Scientist: The target is a cyclic nucleotide-binding domain-containing protein from Prevotella, and the binder is a nanobody.

Target sequence: MLQIYNKLLELPLFLGIDRADLAQIVDKTRFGFLKLEPNQTLVEENQKCQLLYFLMSGQMIAQTHSDNRRYSIIEQFHAPNIIQAEHFFGFSQRYTKTFTARTDCSLLSLDKNEVLRLASQHLIFQLNLLGTLATGSQRGSRILWHNEPTTLREQFVRFVVQRCMRPAGEKTINIRMKDLAAELHAPRLNISSLLNSLQADNLLTLSRGRIVIPALEKLIQE

Starting nanobody: QLQLVESGGGLVQAGGSLRLSCTASGRTSLMGWFRQGPGKEREFVARILSFLDDIYYADSVKGRFTISRDNAKNTLYLQMNSLKSEDTAVYYCAAPGEEFRLYSGDYDSWGKGTRVTVSS

Numbering each chain sequentially, without an antibody scheme, how does this design sit?

Colleague: Its CDR2 loop places F51 against target F33, K35, M56, S106 and L107, a patch of strands, and L52 against the target's helical I4 and K7. In CDR3, residues 99 to 103 lie along the target's V26 to F33 stretch, while binder D106 forms a salt bridge with target R30. These structures come from a model, and every effect on binding is predicted from them rather than measured.

Scientist: What does the binder substitution D54G do?

Colleague: It scores far below the starting design, our baseline. D54, in CDR2, only grazes target L2, yet the mutant cannot be placed reliably. That contact hardly explains the loss, though glycine may make the loop too flexible.

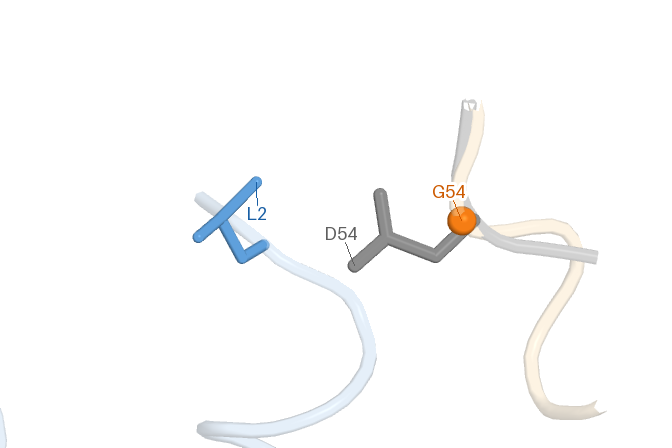
D54G overlaid on the baseline pose near target L2, with the old side chain gray, the new residue orange and the target blue. Each close-up shows one of several predicted models, with close polar atoms joined by dashes; only those that persist from model to model count as bonds in the text.

Scientist: And D53T, next door?

Colleague: Predicted affinity falls sharply. Binder D53 just brushes target Q3, and with threonine the binding mode becomes uncertain. Aspartate often stabilizes turns, so its role may be to shape the loop.

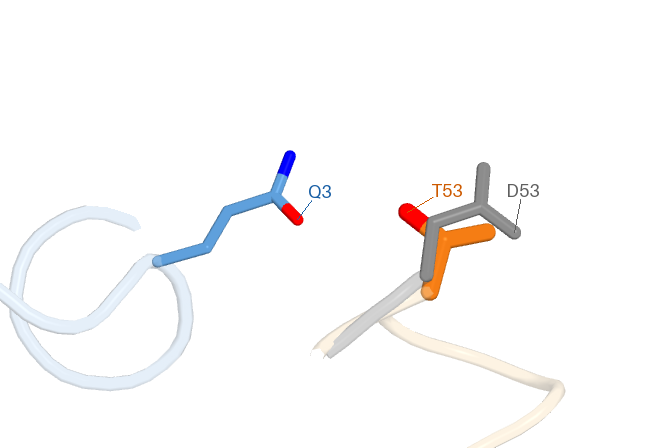
D53T overlaid on the baseline pose near target Q3.

Scientist: How does S50W fare?

Colleague: It underperforms badly in silico. Binder S50 lightly touches target K35, and the tryptophan mutant finds no convincing fit. So large a ring may disturb the loop around binder F51.

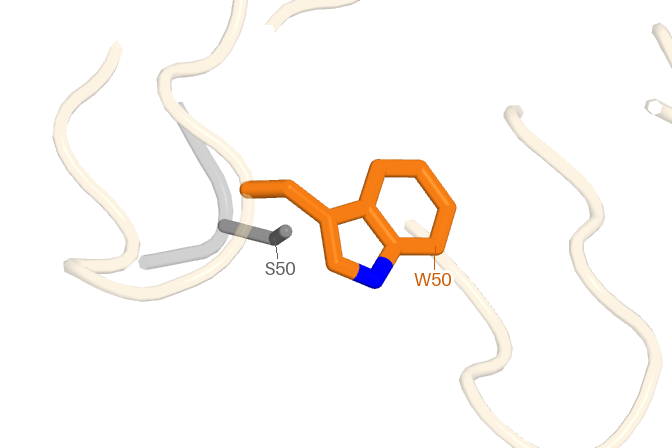
S50W overlaid on the baseline pose, with no target residue close enough to draw.

Scientist: What about F51Y?

Colleague: It is predicted to weaken binding. The phenylalanine rests on the strand patch that includes target F33, M56 and L107, whereas the tyrosine's placement is doubtful. Its hydroxyl may be costly to bury on that largely nonpolar surface.

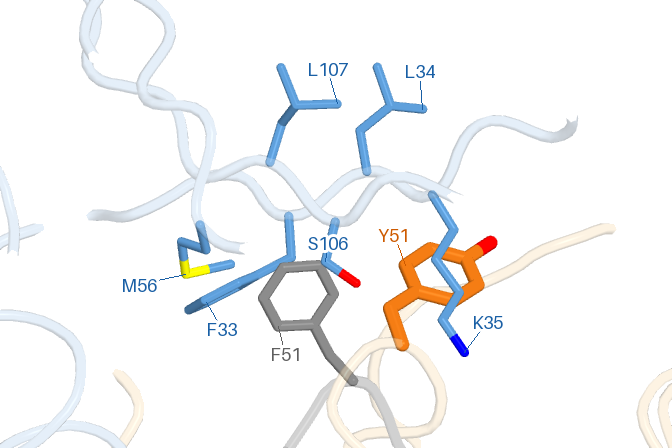
F51Y with target F33, L34, K35, M56, S106 and L107.

Scientist: Over in CDR3, what comes of R101I?

Colleague: That mutant scores below the baseline. Binder R101 lies against target K28, T29 and R30, despite sharing R30's positive charge. Isoleucine removes that repulsion but yields no dependable pose. Perhaps arginine's long, flexible chain follows this surface better than a short, branched one.

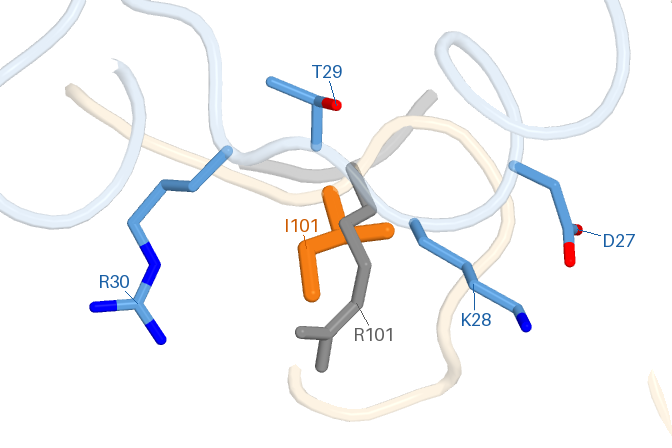
R101I with target D27, K28, T29 and R30.

Scientist: What happens with L52S?

Colleague: Predicted affinity drops steeply. Binder L52 nestles against target I4 and K7, and with serine the complex is poorly defined. A small polar group probably cannot replace leucine's packing on the isoleucine and the lysine's hydrocarbon stem.

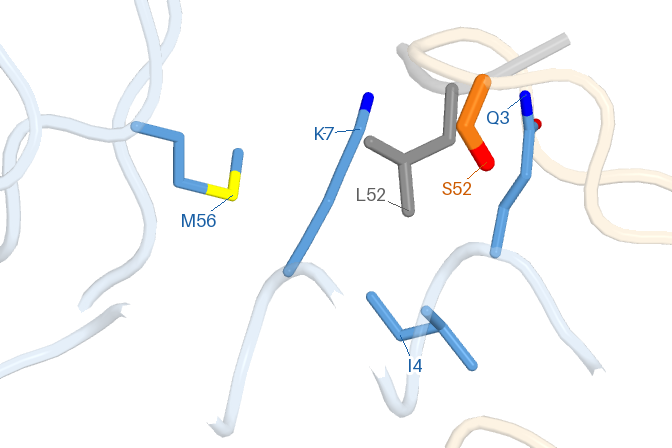
L52S with target Q3, I4, K7 and M56.

Scientist: And F51T?

Colleague: It scores far below the baseline, a larger loss than with tyrosine. No trustworthy arrangement replaces the ring's contacts around target F33 and M56. Threonine is both smaller and more polar, so it likely offers this patch too little hydrophobic surface.

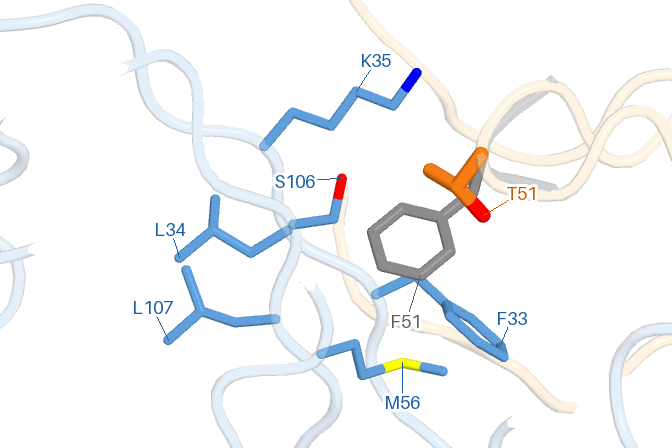
F51T overlaid on the baseline pose, with target F33, L34, K35, M56, S106 and L107.

Scientist: How does R101N compare?

Colleague: It is predicted to weaken binding greatly. Where arginine runs along target K28 to R30, the asparagine mutant has no settled position. Both a nonpolar and a polar replacement lose, which suggests that arginine's reach is worth more than relief from the nearby like charge.

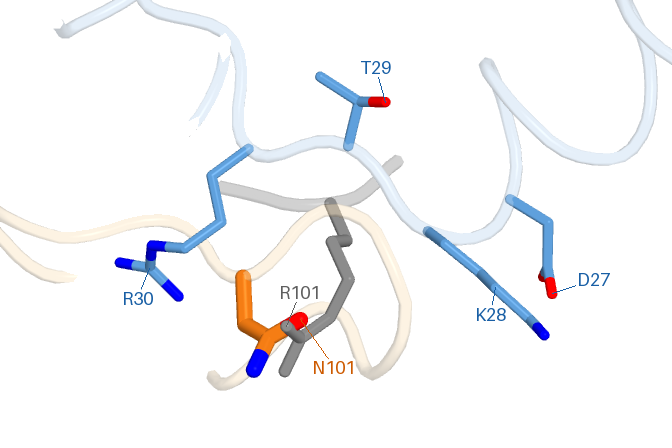
R101N overlaid on the baseline pose, with target D27, K28, T29 and R30.

Scientist: What does Y103S do?

Colleague: It outperforms the starting design in silico and becomes the baseline. Binder Y103 touches target L2, V26 and D27, while serine keeps only D27. The contacts alone don't explain the gain. Possibly the bulky ring keeps the rest of CDR3 from seating comfortably.

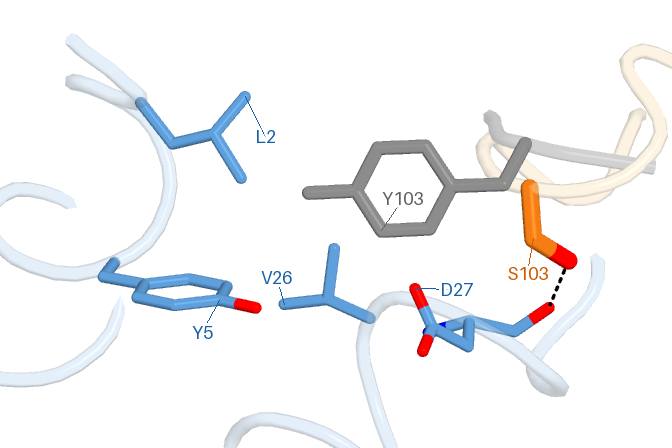
Y103S with target L2, Y5, V26 and D27.

Scientist: With that carried forward, what about E99F?

Colleague: Predicted affinity rises, making E99F/Y103S the baseline. Binder E99 leans on target F31 but sits near the similarly negative target D111. Phenylalanine keeps the F31 contact and adds target G32 and L51, while binder F51 picks up target L34. Removing the repulsion and extending the nonpolar packing could both contribute, and this mutant cannot separate them.

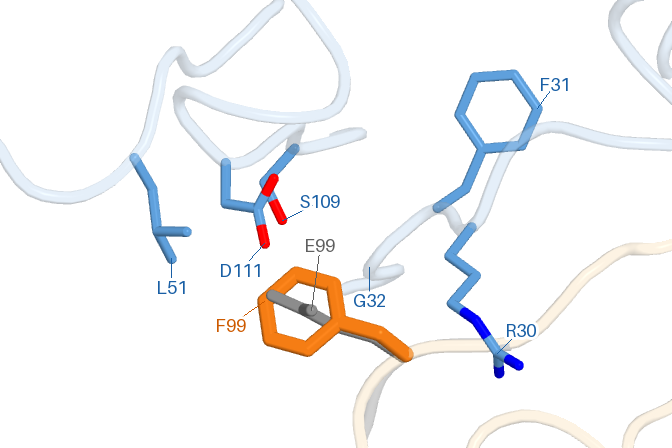
E99F with target R30, F31, G32, L51, S109 and D111.

Scientist: And L52I?

Colleague: It scores about level with the baseline, so leucine stays. Either isomer contacts target I4 and K7. Taken with the serine result, this suggests that hydrophobic bulk matters more here than where the chain branches.

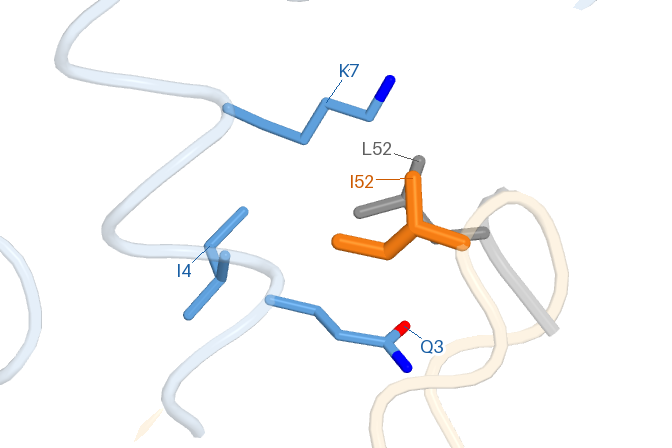
L52I with target Q3, I4 and K7.

Scientist: What is the effect of F100M?

Colleague: It underperforms by a wide margin in silico. Like phenylalanine, methionine forms a backbone-to-backbone hydrogen bond with target F31 and rests against target F33. Elsewhere, backbone hydrogen bonds appear between binder F99 and target R30, and between binder S103 and target V26. The one linking binder S50 to target K35 disappears, as does binder F51's contact with target L34. These exchanges don't clearly account for so large a loss, but a flat ring may fit F33 better than a flexible chain.

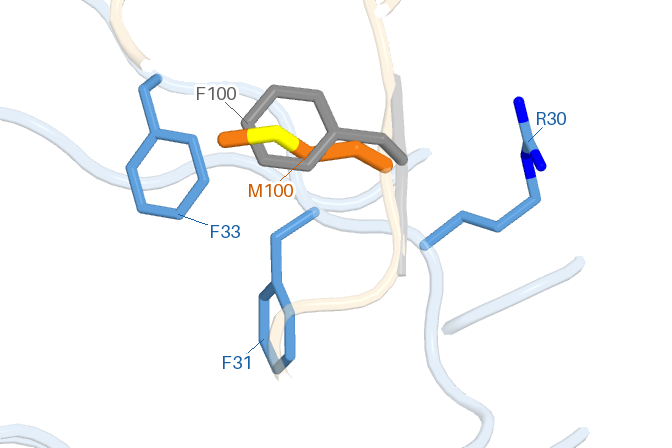
F100M with target R30, F31 and F33.

Scientist: How about F100Y?

Colleague: Predicted affinity is essentially unchanged, and the baseline keeps F100. Tyrosine preserves the main-chain bond to target F31 and the packing against target F33, although binder F51 loses touch with target L34. That fits a preference for an aromatic ring at position 100, with room for a hydroxyl.

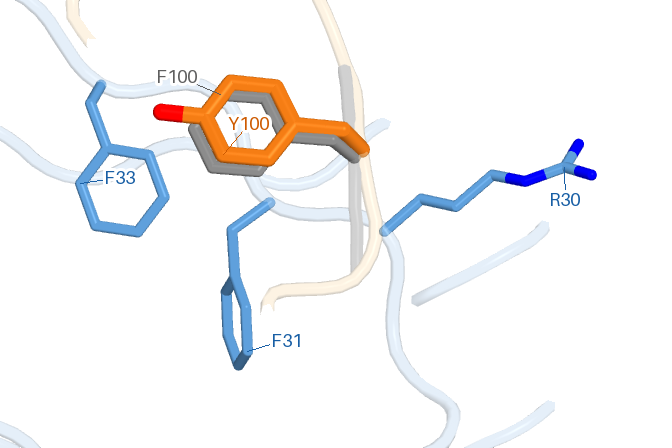
F100Y with target R30, F31 and F33.

Scientist: And F100K?

Colleague: This mutant scores far below the baseline. Its placement is too uncertain to say whether the contacts with target F31 and F33 survive. Lysine lacks the ring, as methionine does, and may also bring an unwelcome positive charge near target R30.

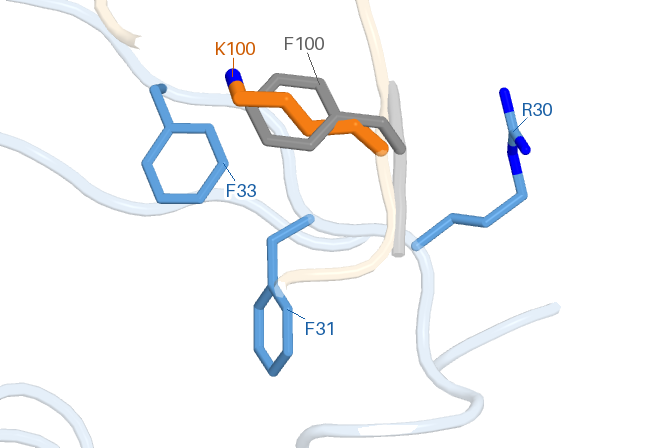
F100K with target R30, F31 and F33.

Scientist: Back in CDR2, what does F51I do?

Colleague: It is predicted to strengthen binding and joins the baseline. Isoleucine retains target F33, L34, K35 and S106 but gives up M56 and L107. Its neighbours gain contacts: binder L49 with target F33, binder L52 with target M56, and binder D54 with target Q3. The backbone hydrogen bond between binder S50 and target K35 is lost. A compact, wholly nonpolar side chain may let the loop settle closer. Tyrosine and threonine both carry a hydroxyl, which could explain their losses, though they are judged in the starting background.

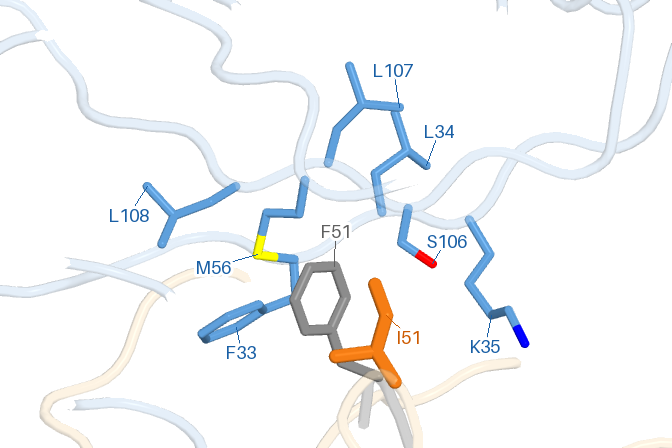
F51I with target F33, L34, K35, M56, S106, L107 and L108.

Scientist: Which design ranks highest overall?

Colleague: F51I/E99F/Y103S, which scores far above the start and has a confidently predicted interface.

Its sequence: QLQLVESGGGLVQAGGSLRLSCTASGRTSLMGWFRQGPGKEREFVARILSILDDIYYADSVKGRFTISRDNAKNTLYLQMNSLKSEDTAVYYCAAPGEFFRLSSGDYDSWGKGTRVTVSS

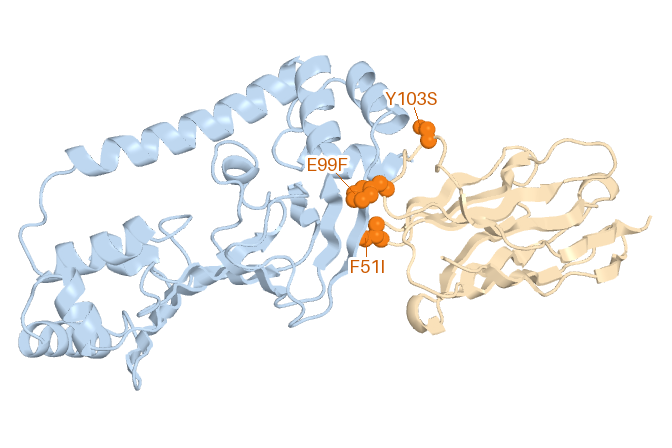
The whole final complex, with the target pale blue, the binder pale orange and the side chains changed by F51I/E99F/Y103S as orange spheres.

Scientist: So what does this target want from a binder?

Colleague: The predictions favor hydrophobic coverage of the region around target F31 and F33, supplied by binder L49, I51, F99, F100 and L102. On the binder, position 51 does best with isoleucine, and position 52 takes leucine or isoleucine against the target's helix. Position 99 prefers phenylalanine to an acid near target D111, while position 100 wants phenylalanine or tyrosine, with its backbone bonded to target F31.

Around that core, they favor a long arginine at 101, a small serine at 103, and keeping binder S50, D53 and D54. In the final model, D54 hydrogen bonds to the backbone of target Q3 and I4. They argue against hydroxyl-bearing residues at 51, serine at 52, losing the ring at 100 and shortening 101. They also warn against assuming that a CDR2 residue is free to change just because it makes little contact with the target.